Client: Which surface of my target, a bacterial DUF448 domain-containing protein, does this antibody Fv cover?

Target: MLATAAKPLKKRSTGPLRTCLACHAKKAKNDLCRFAVTREGVLVLDKAYRLDGRGAYACLDSACIQRLLRNTKKLHKAFRRQNLKVSEDLHAIFRSGE

Starting design: VH: QVQLQESGPGLVKPSETLSLTCTVSGGSVSSRYYWWGWIRQPPGKGLEWIGSIFYSGSTDYNPSLKSRVTISVDTSKNQFSLKMNSMTAADTAVYYCARAEPNNPEWAATGIGLYFAYWGQGTLVTVSS VL: QSALTQPPSVSGAPGQRVAISCTGSSANGGIFLPVHWYQQLPRTAPKLLIYGNNKRPSGVPDRFSGSQSGTSASLVITGLQPEDEADYFCQSLDLRLDATVFGTGTKVTVL

A model of the two together, with the target as the first chain:
């Protein structure tokens, strides 16, 4: 039996977990950035969970988000659609230092 | 031309509730594109966002104020309102209403990238015992 | 306490160039959403000056410009004029707080 680390019981960390699609870390929803697709097929940032439907999640970190946004095949698979547009505005938000 | 005008009391006693109304003319609070915000500024100090509301009833609140703030919209009067409970001297400020616009129209419903393009003239609210 | 830090004051002579920085928190994982800028003349409401980092609304002179790089944004005023003496605030969305935040404010003095 492996030794178990003490489990912190913190209010903010006890919510439902999601997996970052870029780095595969499992985190609480508040530590992740949600992306959703509009009726028009446009990928948008949806941190407040206002849009219905499937969500894709990434760490609140520019490197993870940029890796996800550049991975068209993974996005198409996650949303089960080929008609998915990632706008240059969305790329620009996370393209730090470019 | 959209215009915004704050109305409400200029003096509030400590522990009482502030109630302000913003009347919108030259546009509609039912817009599927714009958000409607409240911002305050203590005399000689910086700007503090209180909260914003969308026509759907979706609201965003400043986390430091959320427990005592309610923003609502009245489409029949073309108004939106602020209620802030448990007022203290620290709440003395000029209160502004403003129309917020999304940086990208495709993202209006998300509330991401909002900027405040039109402001009311502001109303001073003093909290004094 | 604001998540957007600005210098308290900057100054310049008429005709000169001044720049105002707006610095986001390093705790946000390198994320810095678009920055907007407001001018506030004495005893008036703020007025939108720049939105989306670098876009000017109709009626704002082209001597005002904005940019963003990394977790820092900048407002530049060229050809400084006496009427530019005002307070300037940046504003953005802090994604971790899920909150609109204004910068600490900068007073521009025209010498």

Consultant: It covers a hydrophobic patch formed by target V44, L45 and L60 and the helical residues L90, I93 and F94, bordered by K47, R50, S62 and D89. Numbering is sequential along each chain. Every structure and outcome we discuss is computed, not measured.

Client: Is light G30Y tolerated without loss of affinity?

Consultant: No, predicted affinity falls. The CDR-L1 glycine only grazes target S62. Tyrosine rests against target G97, but neighbouring light G29 loses its backbone hydrogen bond with S62, suggesting that the loop accommodates the ring poorly. The starting design remains the incumbent, our best so far.

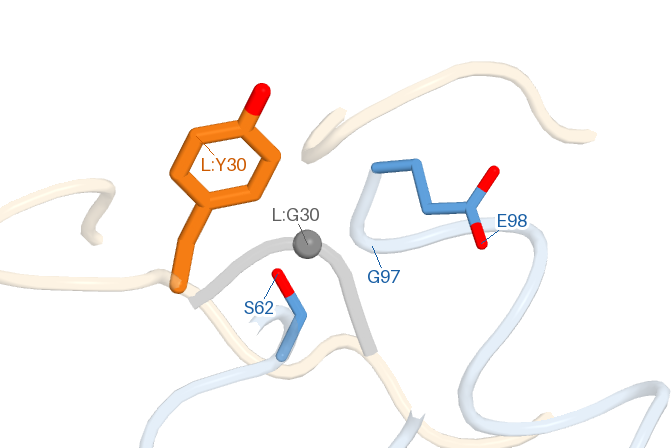
Light G30Y near target S62, G97 and E98, with the old side chain gray, the new one orange and target residues blue. In every panel, a dashed line is a polar contact in that particular model; only those that persist from model to model count as bonds in the text.

Client: Should I expect heavy T110N/light D98P to boost binding?

Consultant: No, expect a decline. In CDR-H3, asparagine keeps threonine's contact with target V44 and backbone hydrogen bond to R50, adding a bond to the L45 backbone. In CDR-L3, proline trades a faint contact with target A48 for one with K47. The pose shifts, and K47 gains a salt bridge with heavy D60 while losing light L95. Neither substitution can be blamed alone, and both are dropped.

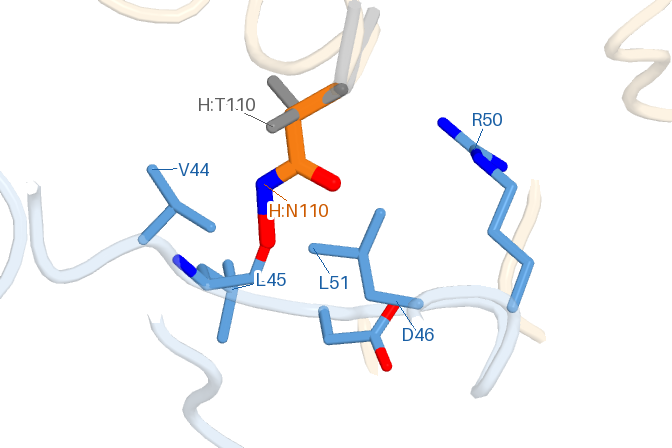
Heavy T110N beside target V44, L45, D46, R50 and L51.

Client: How's binding affected by heavy G111W/light P34F?

Consultant: Negatively, in the prediction. Tryptophan lies against target R50, which glycine hardly reaches, while light position 34 moves from target I93 to D89. The binder repositions: heavy T110 leaves target V44 for D46 and L51, heavy N103 bonds to D89, and light G29 loses its S62 bond. The combined bulk may displace the loops, and the incumbent stays.

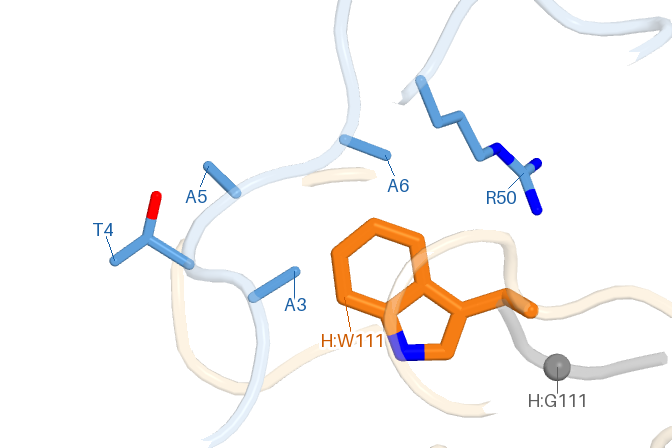
Heavy G111W with target R50 and A3 through A6.

Client: State whether light L33N is favourable or unfavourable for binding.

Consultant: Unfavourable, as modelled, so leucine stays. It sits against target I93. Asparagine still touches I93 and adds packing and a hydrogen bond at the A92 backbone, but light G29 loses its bond with target S62 and light L95 leaves target K47. The local gain apparently fails to repay those losses.

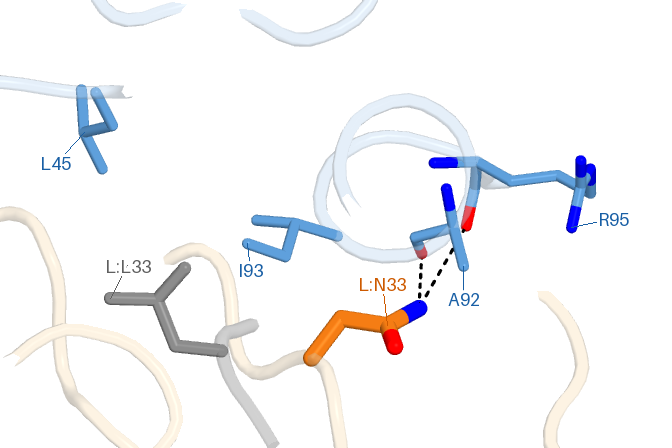
Light L33N among target L45, A92, I93 and R95.

Client: Is light G29P tolerated without loss of affinity?

Consultant: Yes, with predicted affinity about unchanged. Like glycine, proline hydrogen-bonds to target S62 through its backbone, so this spot in CDR-L1 seems to accept a stiffer residue. With no clear gain, it is not carried forward.

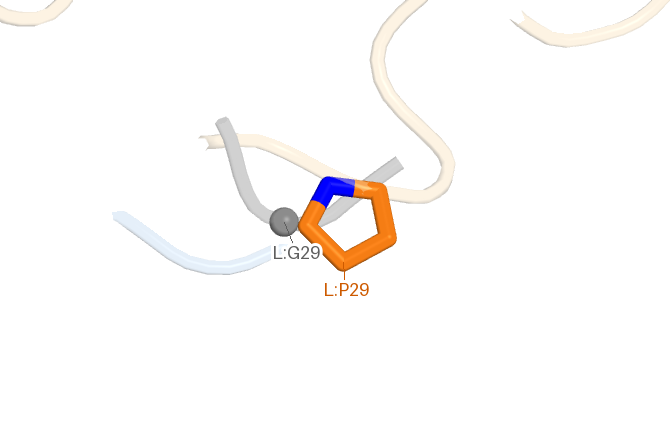
Light G29P, with the old binder laid onto the new pose and no target residue close enough to draw.

Client: Should I expect light G30H/L33R to boost binding?

Consultant: No, a decline is likely. Histidine finds no stable partner where glycine skims target S62. Arginine keeps leucine's packing on target I93 and hydrogen-bonds to S62 and the I93 backbone. Elsewhere, light R96 gains a salt bridge with target D31 and light L95 swaps target L45 for F94, while light I31 loses F94 and light G29 its S62 bond. New polar contacts may not offset the rearranged packing, and neither substitution is kept.

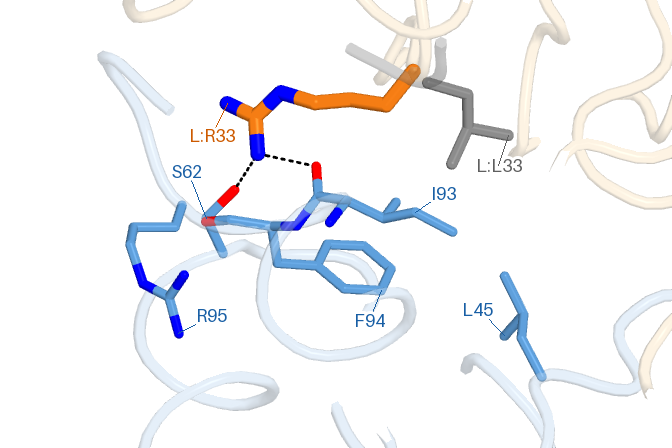
Light L33R with target L45, S62, I93, F94 and R95.

Client: How's binding affected by heavy E106T?

Consultant: Negatively, by prediction, so glutamate stays. Either side chain at this CDR-H3 position only brushes target T38 and V42, and light I31 gains a contact with target I65. The contacts do not explain this result.

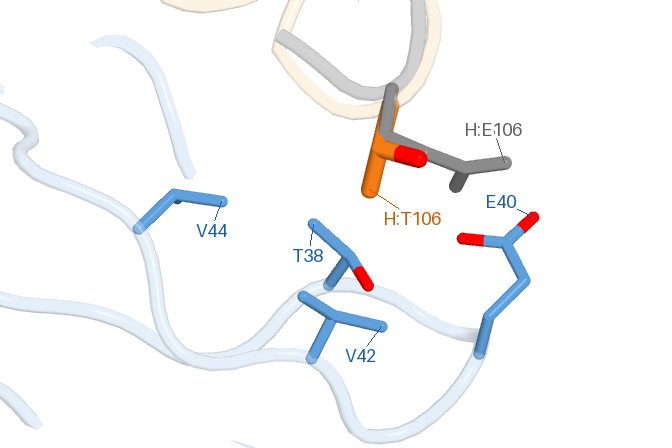
Heavy E106T near target T38, E40, V42 and V44.

Client: State whether heavy W35D is favourable or unfavourable.

Consultant: Unfavourable in the model. The CDR-H1 tryptophan lies against target R50, and aspartate replaces that packing with a salt bridge. Heavy F54 now meets R50, but heavy T110 loses its backbone hydrogen bond to it. The broad ring may position the arginine in a way that a short acid cannot. Tryptophan is retained.

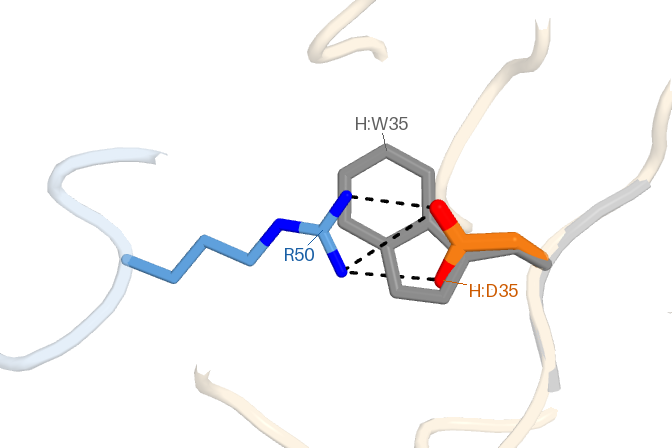
Heavy W35D and target R50, with the old binder laid onto the new pose.

Client: Is heavy T110D tolerated without loss of affinity?

Consultant: No, the predicted loss is large. Threonine contacts target V44 and bonds through its backbone to R50. The variant has no reliable pose, so its contacts are unknown. A plausible cause is the cost of burying a charge beside a hydrophobic valine. The incumbent stands.

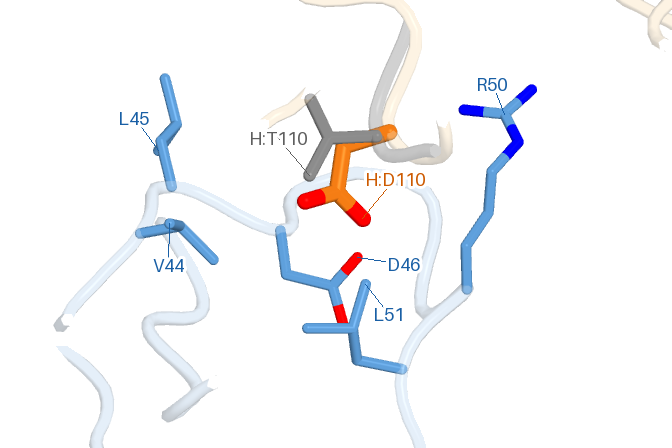
Heavy T110D laid onto the earlier design's pose, beside target V44, L45, D46, R50 and L51.

Client: Should I expect light G29E to boost binding?

Consultant: Yes, a boost is predicted, and this becomes the incumbent. Glycine's backbone bond with target S62 gives way to a marginal contact, so glutamate's own interactions do not explain the gain. In this model, however, the light G30 backbone bonds to target S62 and R95, suggesting that CDR-L1 settles differently.

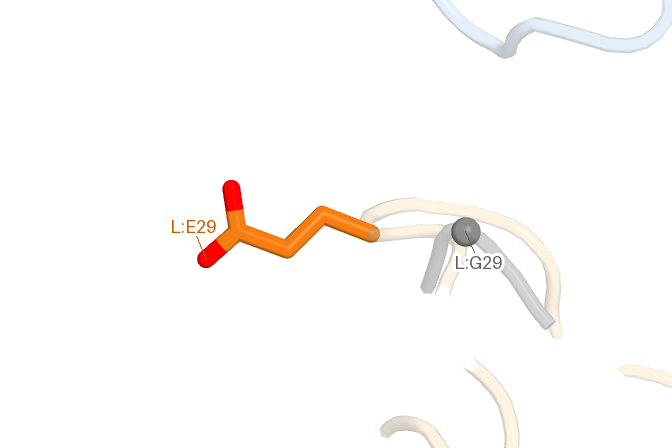
Light G29E, with the old binder laid onto the new pose and no target residue near enough to show.

Client: On that incumbent, how's binding affected by light F32L?

Consultant: Negatively, as computed. The CDR-L1 phenylalanine rests on target R95 and G97 and shares a backbone hydrogen bond with I93, whereas leucine merely grazes I93. Light I31 and P34 gain packing, but heavy N104 loses its packing on target D89 and heavy W107 loses target S87. The ring seems to help seat the binder, and it stays.

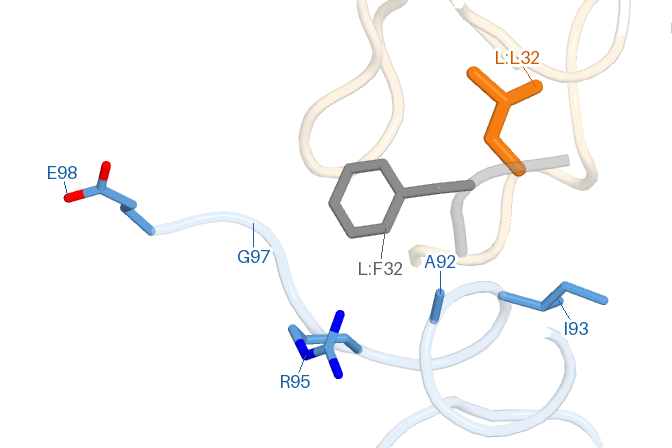
Light F32L near target A92, I93, R95, G97 and E98.

Client: State whether light R96G is favourable or unfavourable.

Consultant: Unfavourable, by prediction, so arginine stays. This CDR-L3 residue only skims target K47 in the incumbent, and glycine has no lasting contact. Yet the pose moves and light G30 loses its backbone bond with target R95. Glycine may loosen a loop that supports its neighbour.

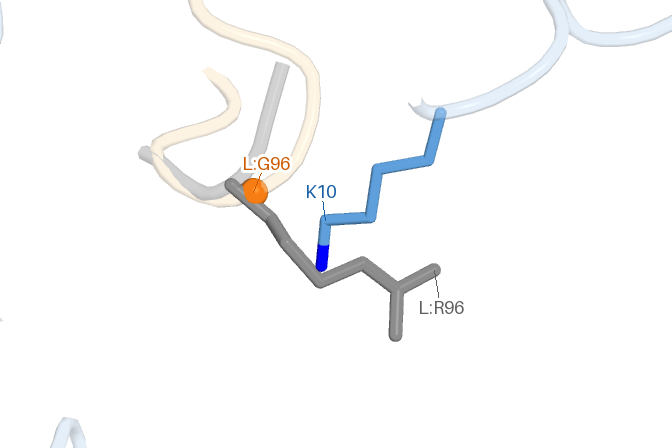
Light R96G and target K10, with the old binder laid onto the new pose.

Client: Is light I31S tolerated without loss of affinity?

Consultant: No, modelled affinity drops. Both residues touch target F94, but small, polar serine offers the ring less hydrophobic surface. Light G30 also loses its backbone bonds to target S62 and R95, so isoleucine probably anchors this stretch of CDR-L1. It is retained.

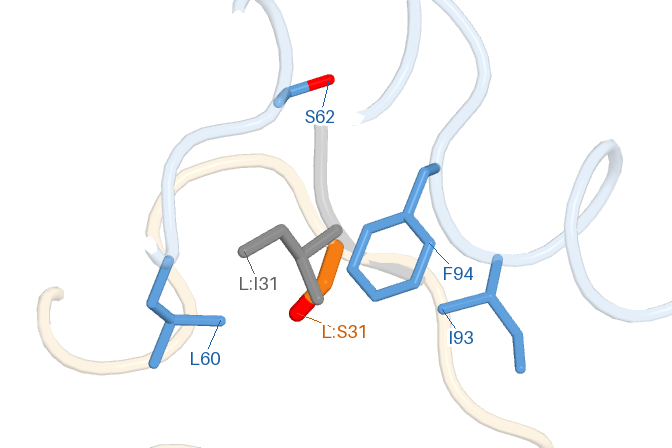
Light I31S among target L60, S62, I93 and F94.

Client: Should I expect light G30L/D98E to boost binding?

Consultant: No, expect a decline. Where aspartate hardly reaches target K47, glutamate forms a salt bridge with it and lies against K47 and A48. Leucine, however, loses glycine's backbone bonds to target S62 and R95. Light I31 also leaves target F94, light F32 loses its I93 bond, and heavy W107 leaves target D89. Disruption of CDR-L1 is plausible, though this round cannot separate the substitutions. Both are dropped.

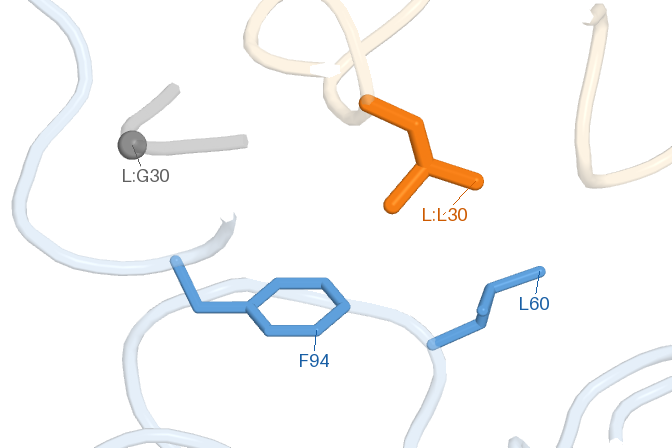
Light G30L near target L60 and F94, with the old binder laid onto the new pose.

Client: How's binding affected by light F32Y?

Consultant: It isn't, really, in the prediction. Tyrosine preserves the backbone bond with target I93 and the packing on R95, though not on G97. Taken with the leucine result, this suggests that the aromatic ring matters and the hydroxyl adds little. The incumbent keeps phenylalanine.

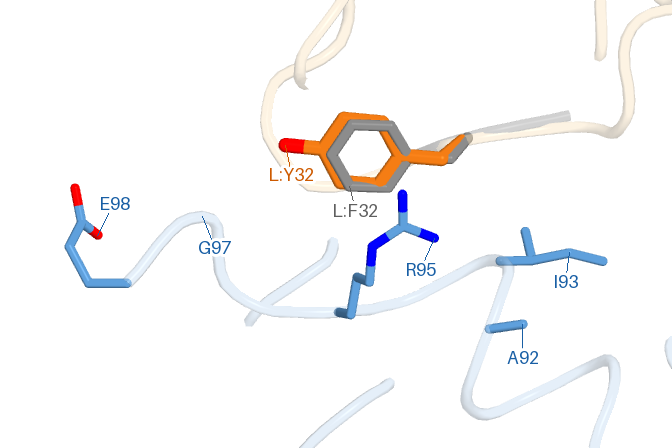
Light F32Y beside target A92, I93, R95, G97 and E98.

Client: State whether heavy S58D/light D98Q is favourable or unfavourable.

Consultant: Favourable, as predicted, and both are carried forward. In CDR-H2, serine scarcely meets target R50, while aspartate lies against it and forms a salt bridge. Light position 98 stays peripheral, brushing target K47 before and K47, A48 and R50 after. Adding an acid while heavy W35 still supports the arginine is an appealing explanation, but neither substitution is tested alone.

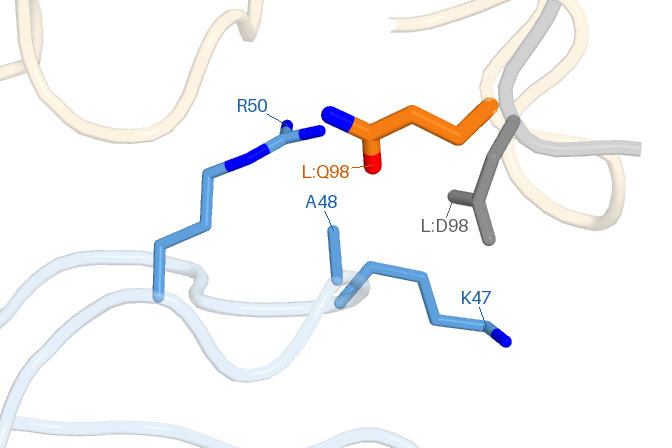
Light D98Q near target K47, A48 and R50.

Client: Which design is best overall?

Consultant: The one carrying heavy S58D/light G29E/light D98Q. It is predicted to be far better than the start, with a confidently modelled interface.

Its sequence: VH: QVQLQESGPGLVKPSETLSLTCTVSGGSVSSRYYWWGWIRQPPGKGLEWIGSIFYSGDTDYNPSLKSRVTISVDTSKNQFSLKMNSMTAADTAVYYCARAEPNNPEWAATGIGLYFAYWGQGTLVTVSS VL: QSALTQPPSVSGAPGQRVAISCTGSSANEGIFLPVHWYQQLPRTAPKLLIYGNNKRPSGVPDRFSGSQSGTSASLVITGLQPEDEADYFCQSLDLRLQATVFGTGTKVTVL

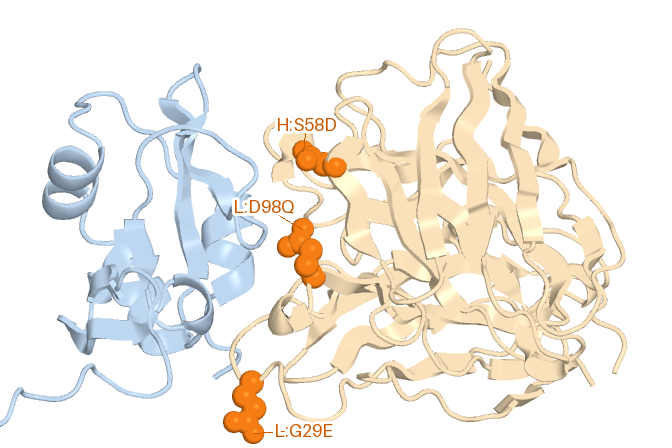
The final complex, with the target pale blue, the binder pale orange and side chains that differ from the start as orange spheres.

Client: What does this target want from a binder?

Consultant: The predictions favour nonpolar cover for its hydrophobic patch. Heavy W107 lies over target V44, L90 and I93, heavy T110 on V44 and heavy I112 on L45. Light I31 and L95 cover target L60 and F94, and light L33 meets I93. Of these, heavy W107, heavy I112 and light L95 are never varied, so their roles rest on contacts alone.

Around target R50, they favour the ring of heavy W35 together with acids at heavy 58 and 60. In CDR-L1, they favour glutamate at light 29, glycine at 30 for its backbone hydrogen bonding, and an aromatic at 32.

They argue most strongly against aspartate at heavy 110, and also against bulk at light 30, polar replacements at light 31 and 33, glycine at light 96 and threonine at heavy 106. Several variants gain a hydrogen bond or salt bridge yet fare worse, so the predictions favour adding such contacts where the existing packing and backbone bonds largely survive.